Reshaping a nanobody interface against a Bacillus helix-turn-helix protein

The target is a helix-turn-helix protein from an unclassified Bacillus, possibly a single domain of it: MGGDAVKLTLNVEKVKEYMKFKGWDERALAEEMGVSYEQVYRVFRGLRNPGNEFIAKILKTCAGADFEQLFIFDEVLPKGNDDSNINF

The starting binder is a nanobody, numbered sequentially rather than by an antibody scheme: QVKLEESGGGSVQTGGSLRLTCAASGRTDSIYKMGWFRQAPGKEREFVSGIIWGSGRTGYADSVKGRFTISRDNAKNTVDLQMNSLKPEDTAIYYCAALVFETSGGELWLVLYWGQGTQVTVSS

Co-folded model of the target and the binder:
Amino acid sequence: MGGDAVKLTLNVEKVKEYMKFKGWDERALAEEMGVSYEQVYRVFRGLRNPGNEFIAKILKTCAGADFEQLFIFDEVLPKGNDDSNINF
Amino acid sequence: QVKLEESGGGSVQTGGSLRLTCAASGRTDSIYKMGWFRQAPGKEREFVSGIIWGSGRTGYADSVKGRFTISRDNAKNTVDLQMNSLKPEDTAIYYCAALVFETSGGELWLVLYWGQGTQVTVSS
């Protein structure tokens, strides 16, 4: 690891809000991503954890969304200061 | 994994300009943010500027606002820091940083990567 790391989960509810904005159901999302409907189905129901390829495809397919909203931090970021992770 | 390489450092006189570039390679399809930090001798590493990859939203440390500009090139996976009106207190090693989404052990992580650093020296 090249530094600090923080555990995340995909915020499926926020992805669904973005899908609603785009007029997509889960099958349409899978088609836009180039993945199987079953993979979207399982990830969205917590039956499978998303892998690197799924995450990359979500980021590309949902590029119009605010990435900070699409993910939930499962633990507090390492305390250096509240603005230090990358101050933007 | 992601590898970051900085370039563009060097020596200039007060009031001069330099442009730093950071090139990301490897798994660059999952970058969340990139930015620049700096560390002067005997001091702690401090934030300089950053950019959120998806939105392009930028941020700056107060000490560099109005003088430094961060920009990205999505096609090249590079981030640039244009540094104008340089002062002796800007002298430091400048490090590129990236926050990258990664999966490991079935879990999702946001991982911070660093470049090797490039020296910037501003003389009076």
């Amino acid at each position: 690891m090249g530094g600090d790391a923080v555990k995340l989960t995909l915020n499926v509810e926020k992805v669904k809000e973005y899908m609603k904005f785009k007029g997509w159901d889960e099958r349409a999302l899978a088609e836009e991503m180039g993945v199987s409907y079953e993979q979207v189905y399982r990830v969205f129901r917590g039956l499978r954890n998303p892998g690197n390829e799924f995450i990359a495809k979500i980021l590309k397919t949902c590029a119009g969304a605010d990435f900070e909203q699409l993910f939930i931090f499962d633990e507090v970021l390492p305390k250096g200061n509240d603005d230090s992770n990358i101050n933007f | 994994q992601v590898k970051l390489e900085e370039s563009g450092g060097g020596s200039v006189q007060t009031g001069g300009s330099l442009r730093l570039t950071c090139a990301a390679s490897g798994r660059t399809d999952s970058i969340y943010k990139m930015g620049w930090f700096r560390q002067a001798p005997g001091k702690e590493r401090e934030f300089v500027s950053g950019i959120i990859w998806g939105s392009g939203r930028t941020g700056y440390a107060d000490s560099v606002k109005g003088r430094f500009t961060i920009s990205r090139d999505n096609a090249k996976n590079t981030v640039d820091l244009q540094m104008n009106s340089l002062k002796p207190e800007d002298t430091a090693i400048y490090y590129c940083a990236a926050l990258v989404f990664e999966t490991s052990g079935g879990e999702l992580w946001l991982v911070l990567y660093w470049g090797q650093g490039t020296q910037v020296t501003v003389s009076s």

In the starting model, the binder's CDR3 pairs its backbone with target residues D4, V6 and L8, and lays side chains against a hydrophobic patch formed by target L8, I55, L59, F71 and F73. CDR1 reaches target helices at N52, A56, F67 and E68, while framework residue F47 meets the target's C-terminal end. Every structure and every effect on binding described here comes from computational prediction rather than measurement. Each round modifies the working design, the best sequence so far, and is judged against it.

Round 1 makes the binder replacements Y32->F/L110->W, and predicted binding is greatly reduced. Originally, Y32 hydrogen-bonds to target E68 and L110 rests against target L8 and F73; afterward, the binder cannot be placed reliably. The missing hydroxyl, the bulky indole or both could be responsible.

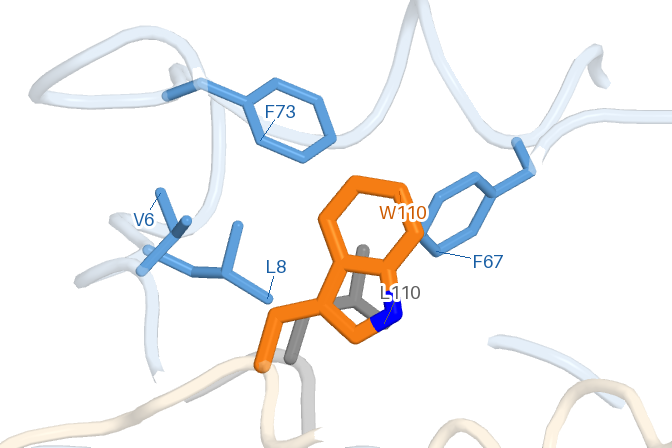
Binder L110->W beside target V6, L8, F67 and F73, with the old side chain gray, the new one orange and target residues blue. Dashes in these pictures mark polar contacts in a single prediction; the text counts only contacts that most of the models share.

Round 2 tries L110->Y/L112->F, which scores far below the working design. These CDR3 leucines make backbone hydrogen bonds to target V6 and D4, respectively, and the variant has no dependable binding mode. Aromatic rings may crowd this pairing, though their separate effects are unresolved.

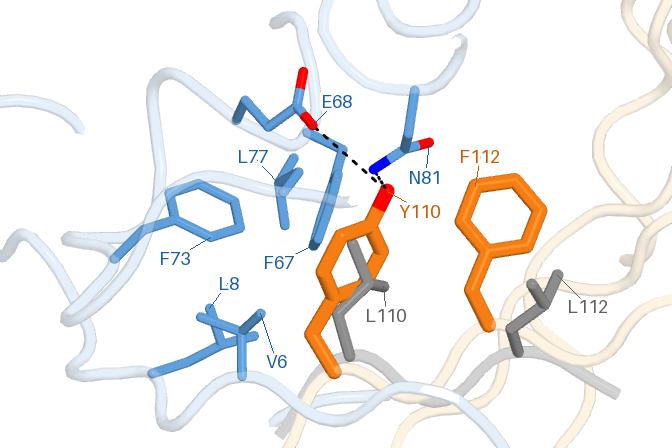
Binder L110->Y/L112->F with nearby target residues, including V6, L8, F67 and F73.

In round 3, L112->V lowers predicted affinity. Valine keeps the backbone hydrogen bond to target D4, so that contact does not explain the result. Farther away, binder S30 gains a hydrogen bond to the target N52 backbone, while binder D29 and Y32 lose their packing against target A56 and E68.

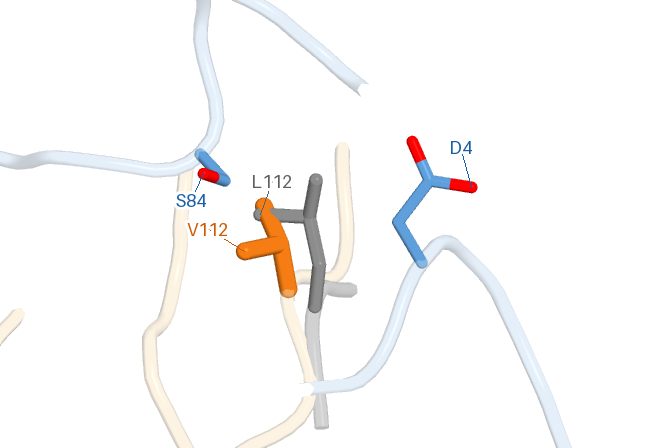
Binder L112->V near target D4 and S84.

Round 4 introduces R27->L in CDR1 and underperforms in silico. Arginine lies against target N52, whereas leucine finds no lasting partner. Binder D29 shifts from target A56 to N52, and binder Y32 lets go of target E68, suggesting that the cost comes partly from a rearranged loop.

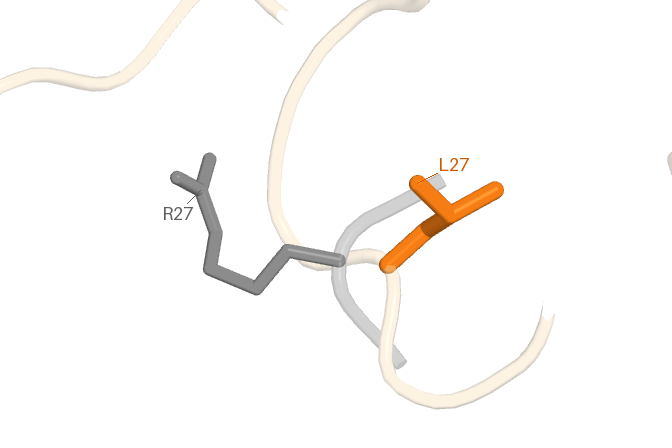
Binder R27->L, with the old binder superimposed on the new pose and no target residue close enough to draw.

With K33->L in round 5, predicted binding is sharply reduced. This CDR1 lysine forms a salt bridge with target E68 and touches target F88. Leucine cannot supply the charge, which may be why no convincing complex emerges.

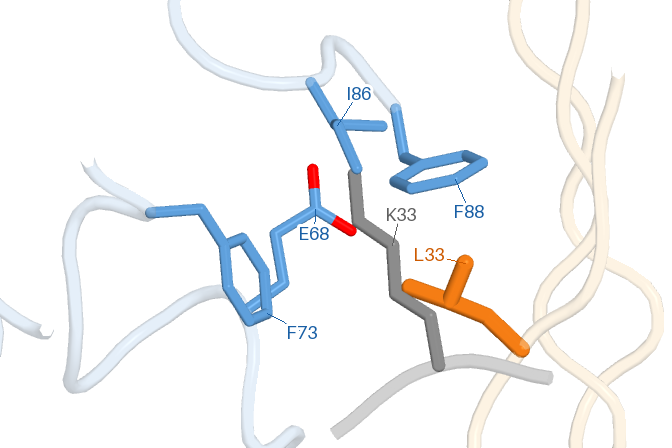
Binder K33->L among target E68, F73, I86 and F88.

Round 6 tests L108->Q in CDR3, and predicted affinity is much lower. Leucine pairs its backbone with target L8 and nestles its side chain among target L8, I55 and F71. Glutamine leaves the binder's placement uncertain, plausibly because burying an amide among these nonpolar groups costs its hydrogen bonds to water.

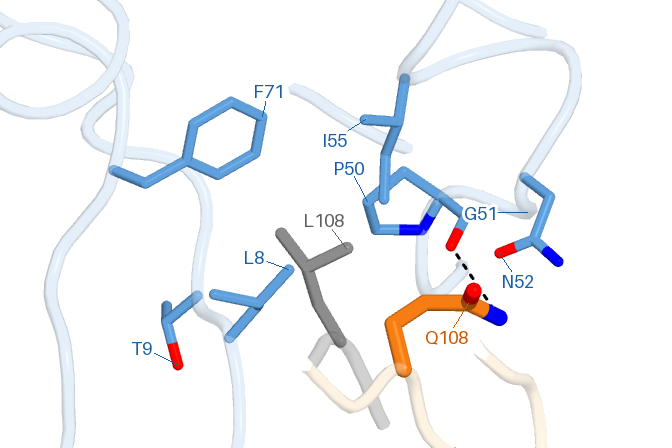
Binder L108->Q facing target L8, P50, I55 and F71.

Round 7 makes L108->Y, which also scores far below the working design. No reliable arrangement replaces leucine's contacts with target L8, I55 and F71. Tyrosine offers ample nonpolar surface, but its long, rigid side chain and polar tip probably fit this space poorly.

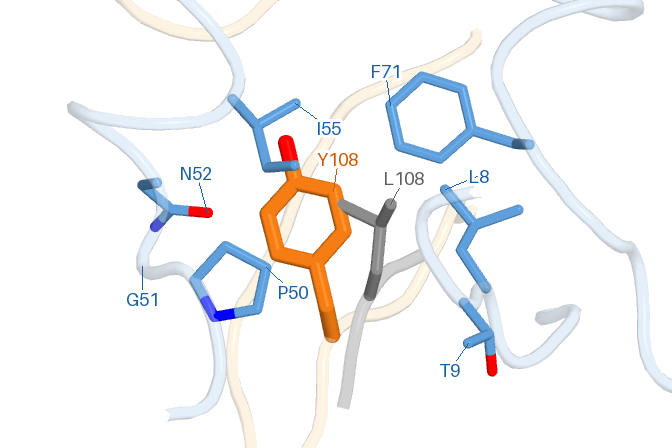
Binder L108->Y with target L8, P50, N52, I55 and F71.

In round 8, E107->F reduces predicted binding. The CDR3 glutamate both lies alongside target K7 and forms a salt bridge with it. Phenylalanine preserves only the packing, and some CDR1 contacts also disappear. Charge pairing appears more useful here than added hydrophobic surface.

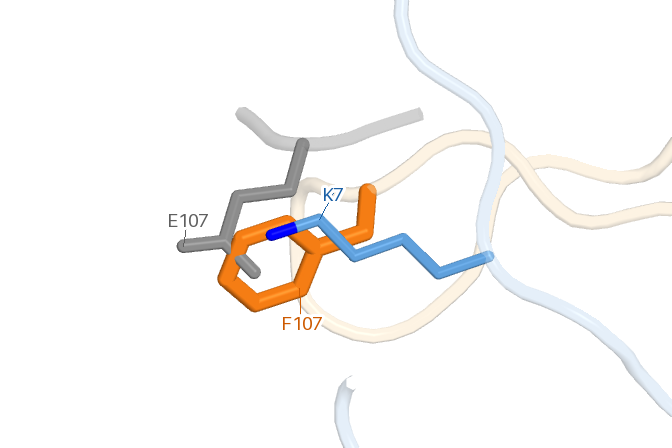
Binder E107->F next to target K7.

Round 9 combines G59->Y/L108->R and underperforms heavily in silico. Binder G59, in CDR2, has no consistent target contact beforehand, and the variant yields no trustworthy complex. A charge in the hydrophobic patch around target L8 and I55 is a likely problem, although the tyrosine may contribute.

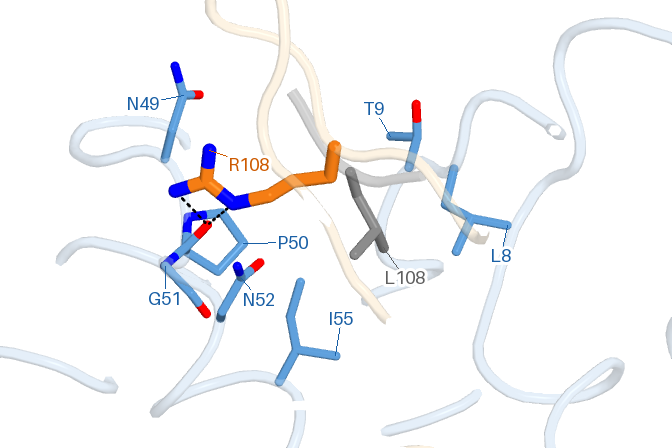
Binder L108->R near target L8, N49, P50 and I55.

Round 10 adds a hydroxyl through F101->Y, and predicted affinity is lower. The CDR3 phenylalanine touches target L8, I55, L59 and F71; tyrosine retains only I55 and L59. Its polar tip may prevent the ring from settling fully into the patch.

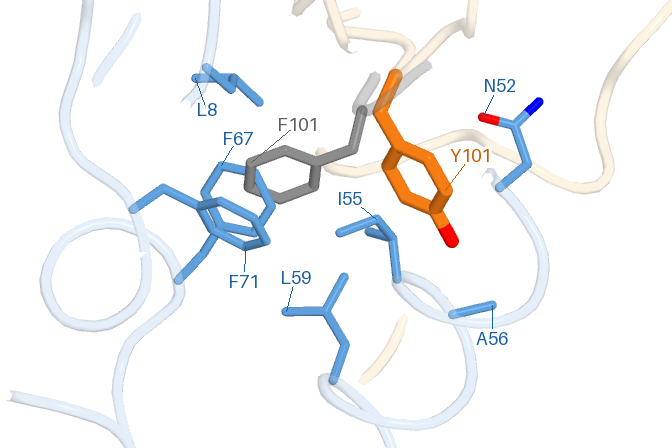
Binder F101->Y surrounded by target L8, I55, L59, F67 and F71.

Round 11 tries L108->I, which outperforms the working design in silico and is carried forward. Isoleucine keeps the backbone hydrogen bond to target L8 and the packing against L8, I55 and F71, while also reaching target L10 and P50. The two residues are isomers, so moving the branch closer to the backbone seems to improve the fit without adding bulk or polarity.

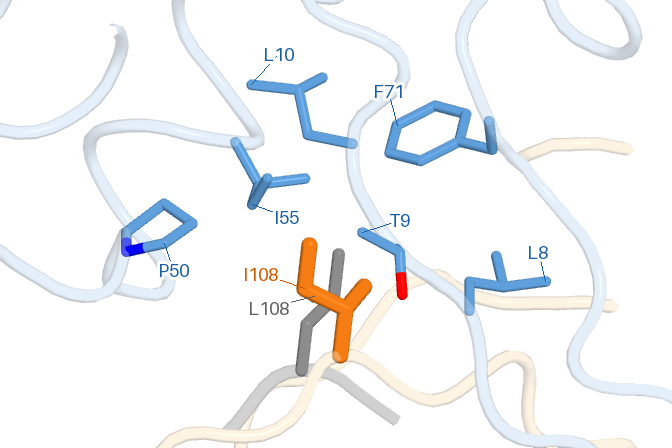
Binder L108->I among target L8, L10, P50, I55 and F71.

In round 12, L112->F scores below the new working design. Both residues touch target D4 and hydrogen-bond to its backbone, leaving the decline unexplained by contacts. The complex does persist, hinting that L110->Y contributes to the larger loss in round 2, though the background now differs.

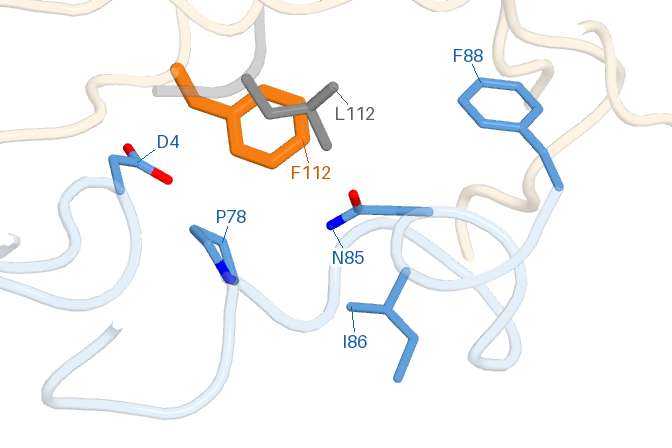
Binder L112->F near target D4, P78, N85, I86 and F88.

Round 13 makes G35->N, and predicted binding is greatly reduced. This CDR1 glycine has no regular target partner. Asparagine reaches target F88, but binder D29, Y32 and T103 each give up an interaction. A side chain here may disturb neighboring loops, so a new contact need not be a net gain.

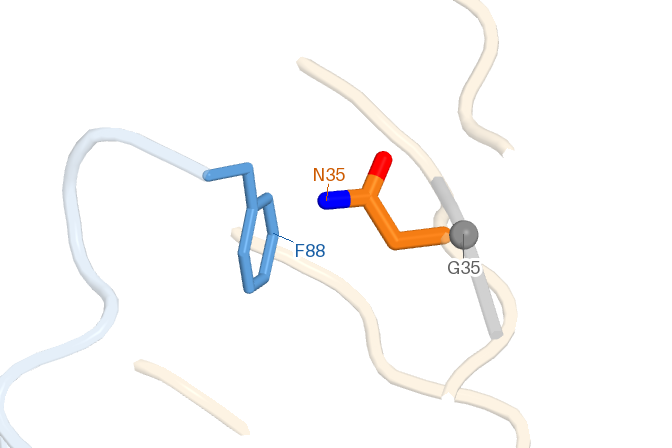
Binder G35->N beside target F88.

Round 14 makes G54->N in CDR2, and predicted binding is improved. Glycine only grazes target A63 and F67. Asparagine hydrogen-bonds to the backbone of target A63 and A65 and rests against F67, so its amide probably suits the backbone groups available in this loop. N54 joins I108 in the working design.

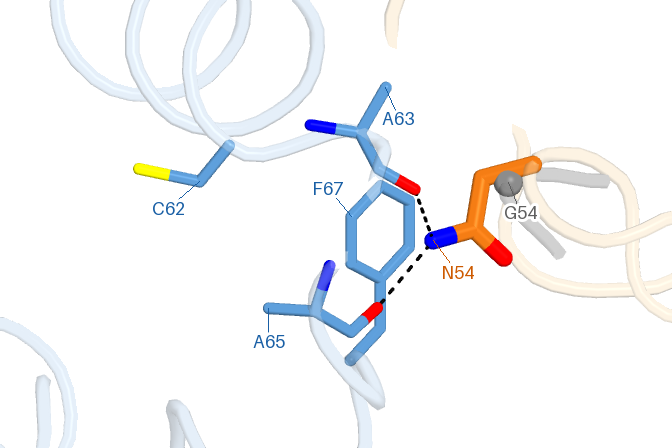
Binder G54->N with target C62, A63, A65 and F67.

Round 15 pairs S30->N/I108->L, giving much lower predicted affinity. Binder S30 only brushes the target helix, whereas N30 hydrogen-bonds to the backbone of target N52 and A56. However, the restored leucine loses target L10 and P50, and binder N54 loses its bond to target A63. These losses may outweigh the gains, but neither replacement can be blamed alone.

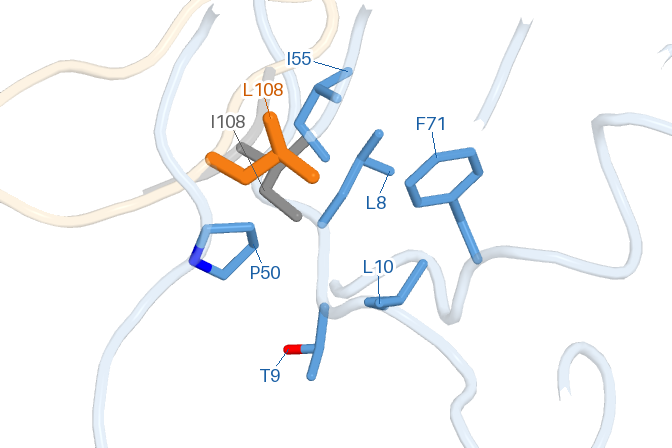
Binder I108->L facing target L8, L10, P50, I55 and F71.

In round 16, Y32->K scores far below the working design. Tyrosine lies against target F67 and E68 and hydrogen-bonds to the latter. Lysine keeps only F67 and forms no salt bridge, while binder N54 loses contacts with target A63 and F67. A complementary charge apparently cannot substitute for the placement of the ring and its hydroxyl.

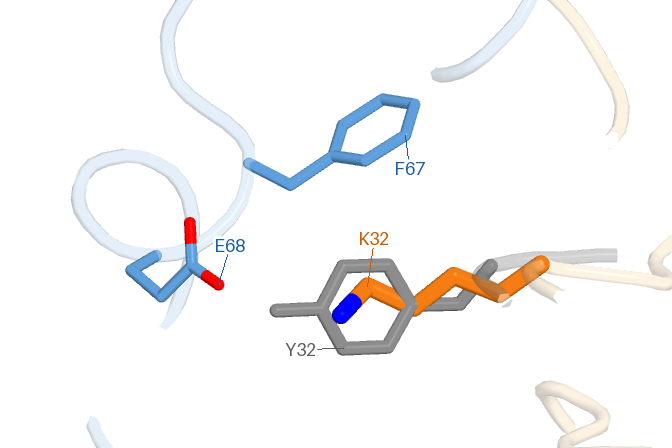
Binder Y32->K beside target F67 and E68.

Round 17 tests I108->Y, which underperforms by a wide margin in silico. Isoleucine's contacts with target L8, L10, P50, I55 and F71 give way to an uncertain binding mode. As in round 7, tyrosine seems too large or too polar for the site.

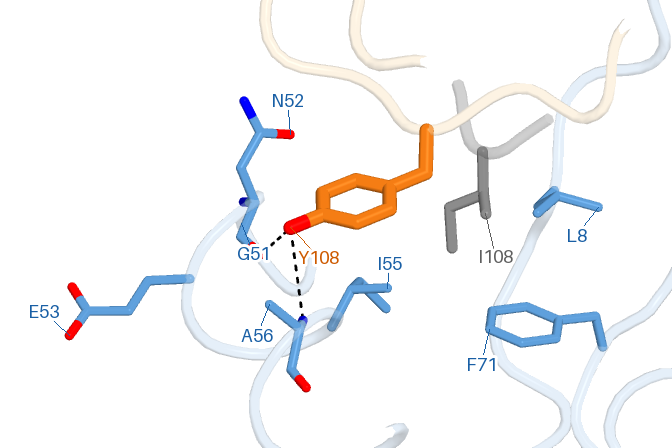
Binder I108->Y near target L8, N52, I55, A56 and F71.

Round 18 combines S30->L/T103->S, and predicted affinity is higher, so both are kept. Where binder S30 scarcely meets the target, L30 lies against target N52, I55 and A56. Binder S103 retains threonine's packing with target G51 and N52 and the bond from its own backbone to N52, but trades the other N52 hydrogen bonds for bonding to the target P50 backbone. Binder G106 regains a bond to target N49, although some packing is lost, including binder I108 against target L10. Better coverage of the helix may help, but neither replacement is tested alone.

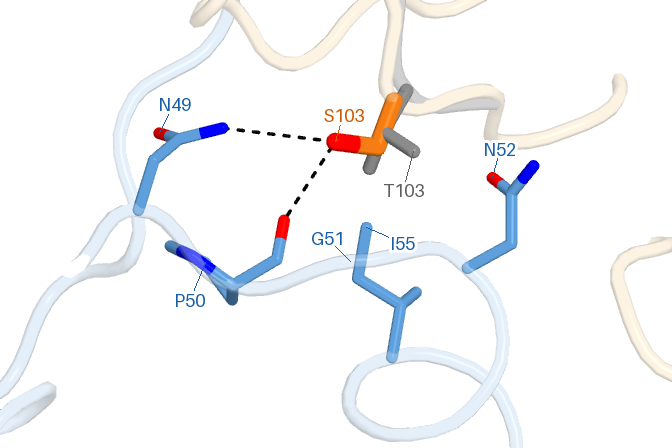
Binder T103->S with target N49, P50, G51, N52 and I55.

The best design carries S30->L/G54->N/T103->S/L108->I, has a confidently modelled interface and scores far above the start in silico: QVKLEESGGGSVQTGGSLRLTCAASGRTDLIYKMGWFRQAPGKEREFVSGIIWNSGRTGYADSVKGRFTISRDNAKNTVDLQMNSLKPEDTAIYYCAALVFESSGGEIWLVLYWGQGTQVTVSS

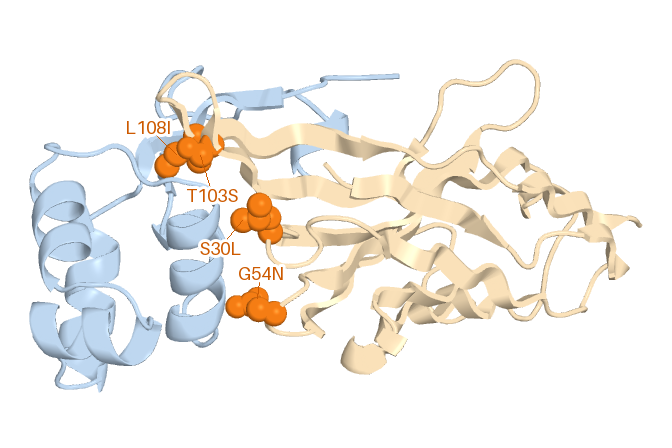
The whole final complex, with the target pale blue, the binder pale orange and the side chains changed by S30->L/G54->N/T103->S/L108->I as orange spheres.

For this target, the predictions favor a CDR3 whose backbone at positions 108, 110 and 112 pairs with target L8, V6 and D4, and whose side chains fit the hydrophobic patch closely. Binder position 108 does best with a medium-sized aliphatic residue, isoleucine ahead of leucine. Phenylalanine is preferred to tyrosine at 101, and leucine to valine or phenylalanine at 112. Leucine also remains the choice at 110, although its alternatives appear only in paired replacements.

Around that core, the predictions favor binder E107 opposite target K7, binder Y32 against target F67 and E68, and binder N54 bonding to the target loop at A63. Lysine is preferred to leucine at binder position 33, where it pairs with target E68 initially and with the target F88 backbone in the final model. Binder L30 and S103 are favored together around target P50 to A56, and R27 is worth retaining, ending in a salt bridge with target E53.

The predictions disfavor polar or aromatic side chains at binder position 108, added aromatic bulk along the paired CDR3 segment, asparagine in place of G35, and hydrophobic replacements for the binder's charged R27, K33 and E107.